A binder for this site on 2-amino-4-hydroxy-6-hydroxymethyldihydropteridine pyrophosphokinase, an enzyme from Acidobacteriota, faces mixed chemistry: acidic and basic side chains lie among leucines, a proline and polar loop backbone. It has to cover greasy patches while accommodating the charges around them. Every structure and every effect on binding described here is a computational prediction, and none is a measurement.

The target sequence is MGLAAIALGSNLPSQFGDRADNLHEAIRRLRGYGEVEAVSSFHDTEPVGYTDQPRFLNGALLLKTALSPLELMRVLLAIEQEMGRERVIAKGPRVIDLDLLFYGNHVSNTLELTLPHPEMQNRRFVLEPLTEIAADWVHPVLGISVGEMLRRLGQ

The starting minibinder is MTPAEELIELAETSDDLGELRRFLEEFRESQGEEKLDQLRARLGKMAQRRYADRPDFIERLRRVFEAQ

Computed backbone of the complex, before any changes:
Amino acid sequence: MGLAAIALGSNLPSQFGDRADNLHEAIRRLRGYGEVEAVSSFHDTEPVGYTDQPRFLNGALLLKTALSPLELMRVLLAIEQEMGRERVIAKGPRVIDLDLLFYGNHVSNTLELTLPHPEMQNRRFVLEPLTEIAADWVHPVLGISVGEMLRRLGQ
Amino acid sequence: MTPAEELIELAETSDDLGELRRFLEEFRESQGEEKLDQLRARLGKMAQRRYADRPDFIERLRRVFEAQ
Repeated sequence: MGLAAIALGSNLPSQFGDRADNLHEAIRRLRGYGEVEAVSSFHDTEPVGYTDQPRFLNGALLLKTALSPLELMRVLLAIEQEMGRERVIAKGPRVIDLDLLFYGNHVSNTLELTLPHPEMQNRRFVLEPLTEIAADWVHPVLGISVGEMLRRLGQ
Repeated sequence: MTPAEELIELAETSDDLGELRRFLEEFRESQGEEKLDQLRARLGKMAQRRYADRPDFIERLRRVFEAQ
């Protein structure tokens, strides 16, 4: 059994409903792969970098799972594809984004699995919700907690 | 184009693994290891989403990042 931290995001409606409904549907599917230990509140955020797209709703969750880190990564990608396939959207903003942030203290640098997530330390929209449920989790490479990572981004 | 899209386009138009490796070396030198980790993660996600039916192409990309 391992404990994973997963970031969620949505900036489009779908057949499941609005952005919040998409996040709830993804969480429902993830319960099939383990025990959801915590879910953050959902945060309405501006897109980072490319601002010519709809606003995001972002959250984080903790999943206790028997899947390996690579197996879990593949499940996340499969859920994204399945939820997107239920709408005909070839390219553009996604119904759901699921990112593996941490899996215990596991570190991996392969094409298929880069872990911890290499952008999480620079993403307020990840760190704010994650801090609600895992502030004391120490990044295994950076050696600082999630709460400290958020503090370093400043206001 | 993003760096990930540039590398994909180069991989689609060139059989030369060395050319792909030079792209990555220049990227690492100019952008640093953090950005290289980010590029690797984005390519991994693109490969699994868009190129699952082309295992030889994915293997070429994997070898570029496994080069020492």

Residues numbered up to 68 belong to the binder, and all higher numbers to the target. Each variant is compared with the parent sequence, the best design at that point.

Does binding survive Q to A at position 38, R to F at 40 and I to A at 58? Q38 packs against P118 and E119 and hydrogen-bonds to the P118 backbone. R40 lies along N109 to L111, hydrogen-bonding to N109 and T114, while I58 grazes L111. No, predicted binding weakens sharply, with no reliable pose. Neither A38 nor F40 can make side-chain hydrogen bonds, a plausible cause.

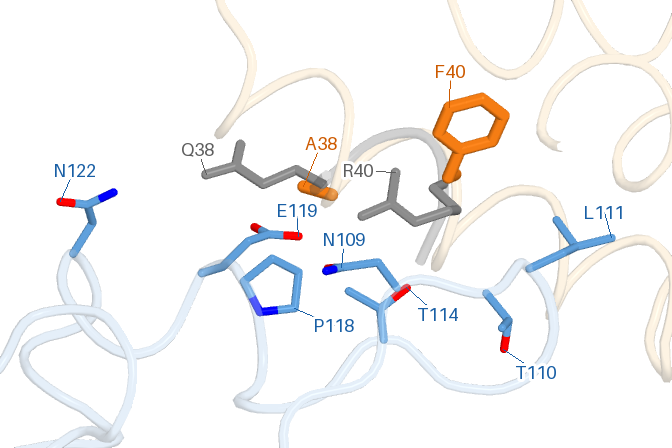
R to F at 40 and Q to A at 38, overlaid on the parent's pose near N109, T114 and P118, with old side chains gray, new ones orange and target residues blue. Only one of the repeated predictions is pictured each time, with dashes for its possible hydrogen bonds; some don't hold up in repeat predictions, and the text doesn't count them.

What would you expect from E to R at position 33 and R to A at 49? E33 has no steady partner, while R49 pairs with E80 but rests against the like-charged R94. Expect stronger binding, probably, and this becomes the parent sequence. R33 stays free, the A49 backbone hydrogen-bonds to Q81, and Q48 gains packing against E112. Relief of repulsion may contribute, though neither swap is tested alone.

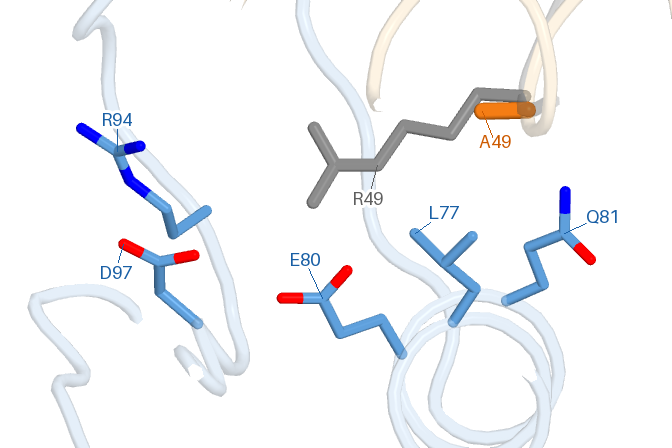
R to A at 49, near E80, Q81 and R94.

Is a variant with R to D at position 40 and A to L at 41 worth synthesizing for tighter binding? R40 hydrogen-bonds to N109 and T114, and A41 sits against T114 and P118. No, it is predicted to bind far worse, and finds no convincing placement. Aspartate lacks arginine's reach and donor groups, and leucine may crowd the spot alanine fills.

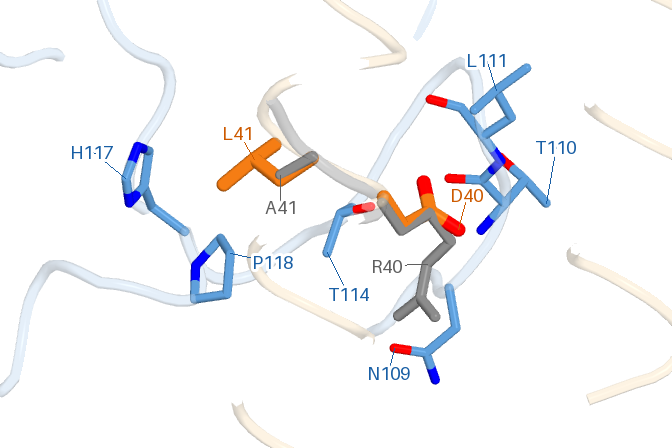
R to D at 40 and A to L at 41, overlaid on the parent's pose near N109, T114 and P118.

Would Q to E at position 48 and R to Y at 62 compromise the binder's hold? Q48 packs against L77 and E112 and hydrogen-bonds to the E112 backbone, while R62, in the fourth helix, forms a salt bridge with E112. Yes, the predicted hold is much weaker and the pose uncertain. Together the swaps take away E112's positive partner and bring an acid alongside, probably a poor trade.

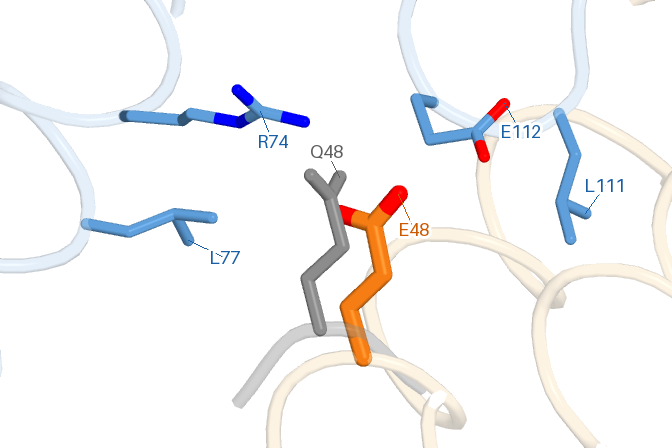
Q to E at 48, overlaid on the parent's pose near L77 and E112.

Does pairing E to D at position 34 with A to G at 41 help, hurt or do nothing? E34 hydrogen-bonds to Q121 and N122, and A41 packs against T114 and P118. It hurts predicted binding. D34 has no steady partner, G41 hardly meets the target, and Q38 loses its bond to the P118 backbone. Both replacements seem too short, and glycine may also loosen the helix.

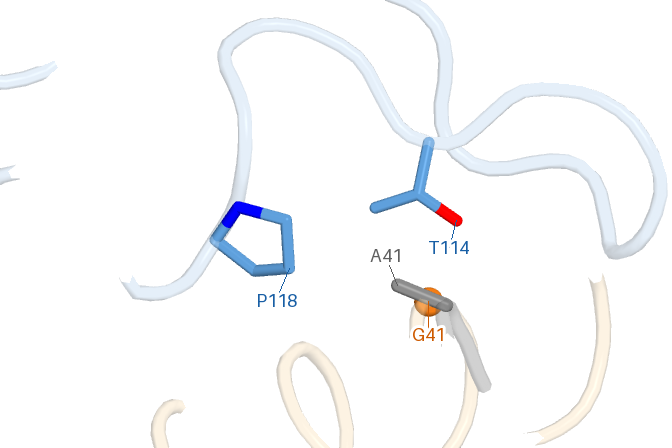
A to G at 41, beside T114 and P118.

Does binding survive L to Y at position 43, Q to D at 48 and F to L at 65? L43 and F65 both rest on L111, and Q48 bridges L77 and E112. No, computed binding drops steeply, leaving no dependable pose. An acid near E112 is again suspect, as is the reshaped cover over L111.

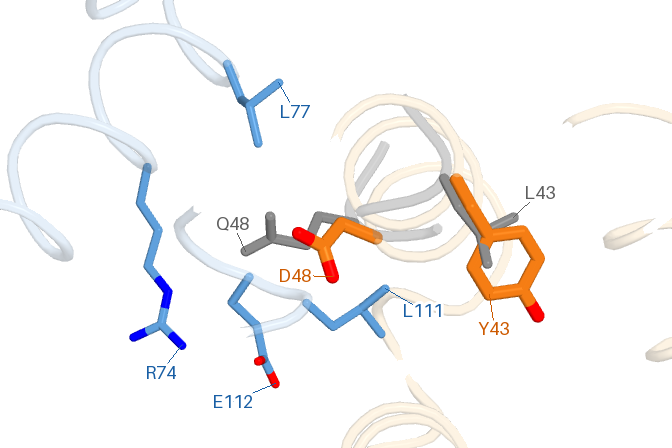
Q to D at 48 and L to Y at 43, overlaid on the parent's pose near L77, L111 and E112.

What would you expect from R to M at position 40 and A to I at 41? R40 both packs along and hydrogen-bonds to the stretch around N109, while A41 meets T114 and P118. Expect much weaker binding, since the prediction settles on no clear complex. Methionine keeps much of arginine's length without its polar tip, and branched isoleucine may be too bulky.

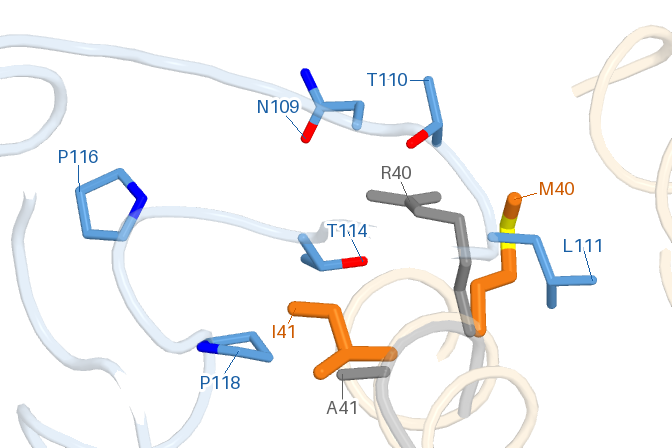
R to M at 40 and A to I at 41, overlaid on the parent's pose near N109, T114 and P118.

Is Q to R at position 38 with K to A at 45 worth making? Q38 holds P118 and E119. K45 packs on L77, hydrogen-bonds to the L98 backbone and pairs with E80, D97 and D99, though R85 and R87 are near. No, predicted binding is far poorer, without a trustworthy pose. Alanine presumably leaves that acidic cluster unpartnered, and arginine may not fit glutamine's place.

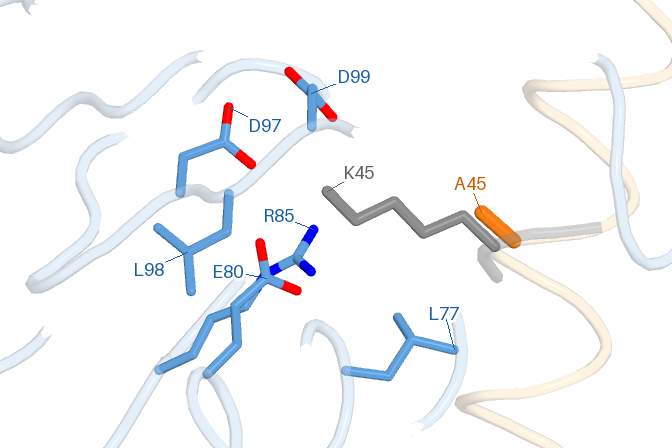
K to A at 45, overlaid on the parent's pose near E80, D97, L98 and D99.

Would Q to N at position 38, A to L at 41 and L to A at 61 compromise the hold? Q38 and A41 both lean on P118, and L61 only brushes L111. Yes, severely in the prediction, which cannot place the binder with confidence. Asparagine may fall short of the P118 backbone while leucine pushes the helix away.

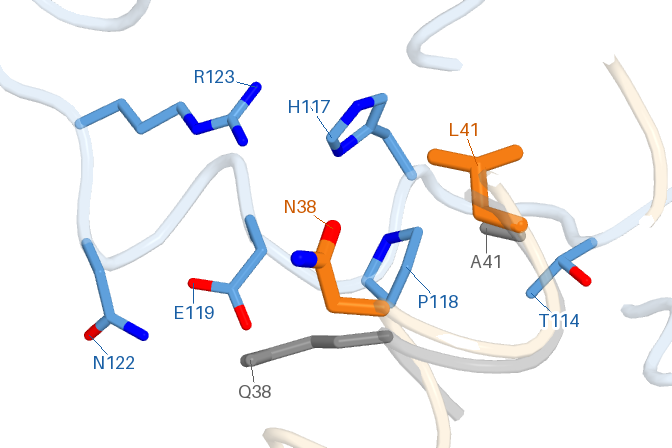
Q to N at 38 and A to L at 41, near T114, P118 and E119.

How would you rate R to Q at position 40 with R to E at 42? R40 bonds to N109 and T114, and R42 pairs with E119 despite nearby K91 and R123. The pair hurts predicted binding badly, and no firm pose emerges. Glutamine is polar but shorter than arginine, and E42 would turn attraction to E119 into repulsion.

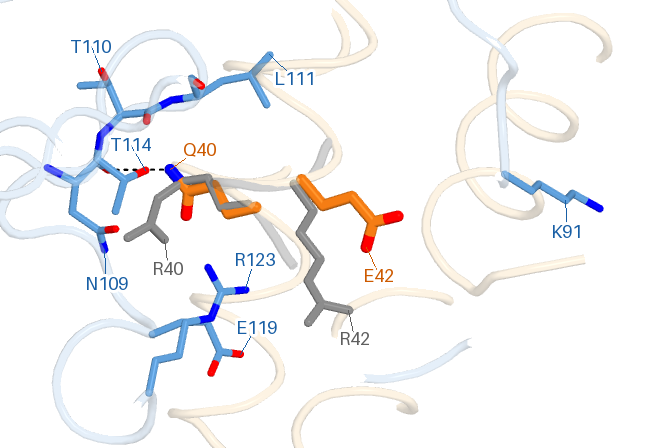
R to Q at 40 and R to E at 42, near N109, T114, E119 and R123.

Does binding survive D to N at position 37, L to A at 43 and A to R at 49? D37 skims N109, T114 and P118, L43 packs on L111, and the A49 backbone bonds to Q81. Yes, predicted binding improves, and this is the new parent sequence. N37 still skims the target, A43 scarcely reaches L111, and R49 pairs with E80 and D97 while pressing against R94. The salt bridges or the loss of D37's charge might help, but the contacts leave the gain unexplained, given that removing R49 was part of the earlier improvement.

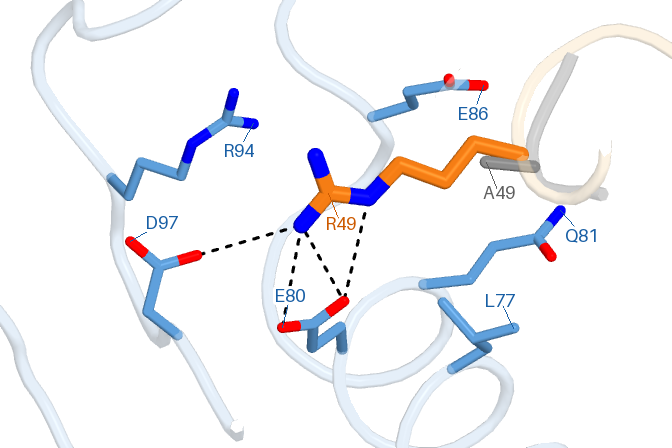
A to R at 49, near E80, R94 and D97.

What would you expect from E to R at position 5, R to K at 42 and R to Y at 49? E5, in the first helix, has no steady partner, R42 pairs with E119, and R49 with E80 and D97. Expect weaker binding, most likely. R5 stays free, K42 only grazes E119, and Y49 packs on Q81 and bonds to it through its backbone. K45 loses its L98 bond and sits near R94, while R62 stops packing on L111. The lost E119 salt bridge is one plausible cost among several.

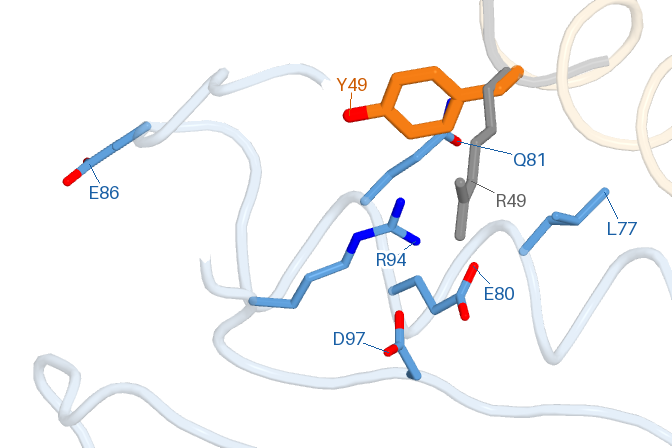
R to Y at 49, near E80, Q81 and D97.

Is N to E at position 37 with R to M at 62 worth synthesizing? N37 lightly touches N109, T114 and P118, while R62 packs on L111 and pairs with E112. No, modelled binding is far worse and the pose unreliable. Methionine could cover a leucine but cannot answer E112's charge, and the added acid at 37 may also be unwelcome.

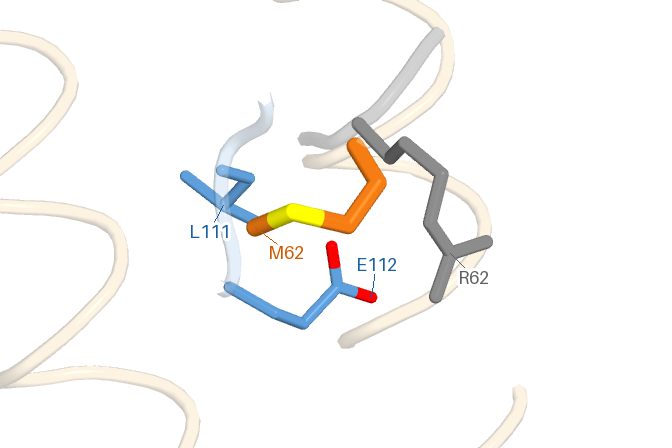
R to M at 62, overlaid on the parent's pose near L111 and E112.

Would I to Q at position 58 and R to K at 62 compromise the hold? I58 brushes L111 and E112, and R62 engages both. Yes, the predicted loss is large. Q58 still brushes L111, and K62 keeps the salt bridge but packs on E112 instead of L111, while Q48 loses its E112 packing. These modest shifts hardly explain the drop, although a polar residue at 58 might disturb the binder's own packing.

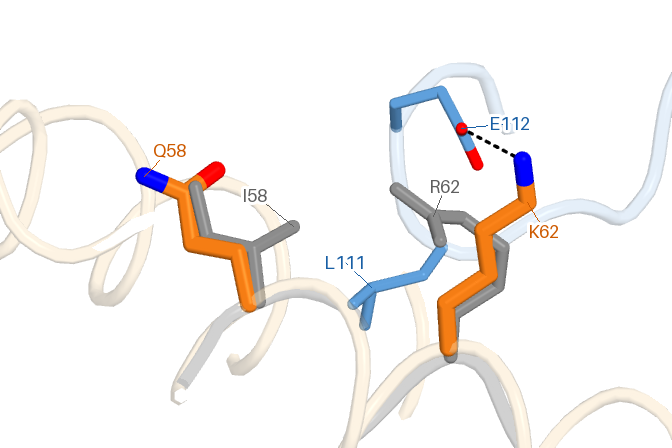
R to K at 62 and I to Q at 58, beside L111 and E112.

Do Q to K at position 38, R to H at 42 and F to L at 65 help, hurt or do nothing? Q38 holds P118, R42 pairs with E119, and F65 covers L111. They hurt predicted binding greatly, leaving no credible pose. Lysine lacks glutamine's amide, histidine is mostly uncharged, and leucine offers less surface than phenylalanine, so any of them could contribute.

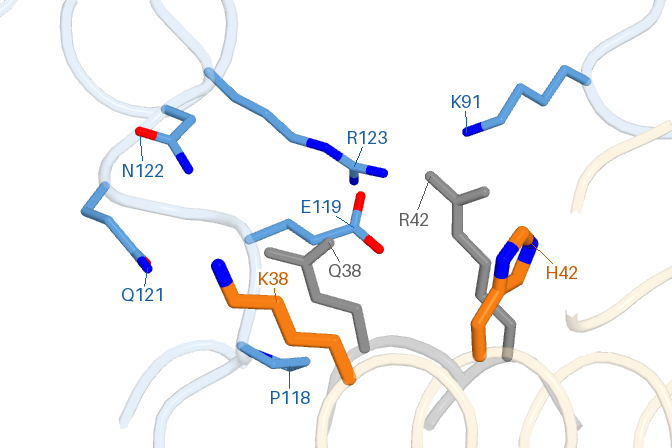
Q to K at 38 and R to H at 42, near P118, E119 and R123.

Does binding survive A to V at position 43 and R to A at 49? A43 hardly reaches L111, and R49 pairs with E80 and D97 beside R94. Yes, it is predicted to improve, and both swaps carry forward. V43 packs on L111, and the A49 backbone bonds to Q81 again. Restored hydrophobic contact and less positive charge near R94 may both contribute.

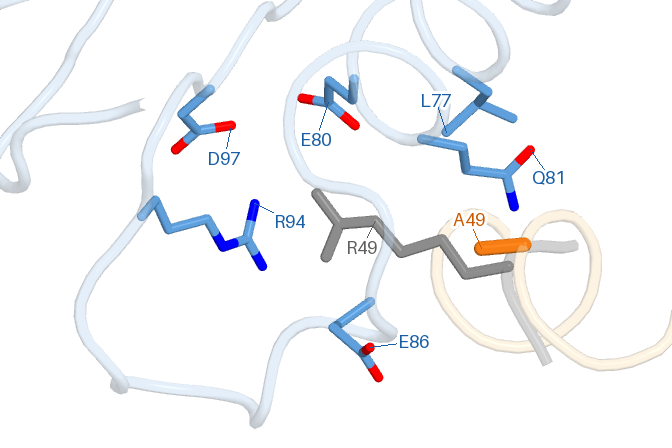
R to A at 49, near E80, Q81 and R94.

That variant is the best overall, with far better predicted binding than the start and a confidently modelled interface. It differs from the start by E to R at 33, D to N at 37, L to V at 43 and R to A at 49.

Its sequence is MTPAEELIELAETSDDLGELRRFLEEFRESQGREKLNQLRARVGKMAQARYADRPDFIERLRRVFEAQ

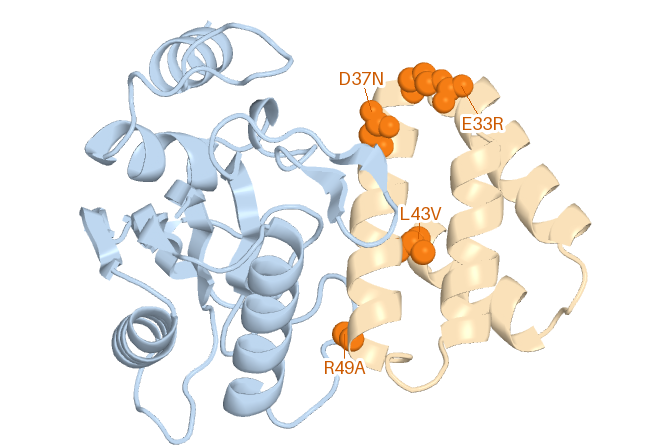
The final complex, with the target pale blue, the binder pale orange and the side chains that differ from the start as orange spheres.

The predictions favor a third helix that keeps its long polar side chains: E34 for Q121 and N122, Q38 for the P118 backbone, R40 for N109 and T114, and neutral Q48 beside E112. They favor positive partners for the target's acids, with R42 at E119, K45 at E80 and D99, and R62 from the fourth helix at E112. Alanine suits position 41, against T114 and P118, while V43 and F65 give L111 a hydrophobic cover. Position 49 is more tolerant, since both alanine and arginine appear in improved variants.

The predictions argue against bulk or glycine at 41, acids at 48, losing the lysine at 45, and replacing Q38, R40, R42 or R62, even with similar residues. Every swap here comes with others, so these preferences are inferred from combinations.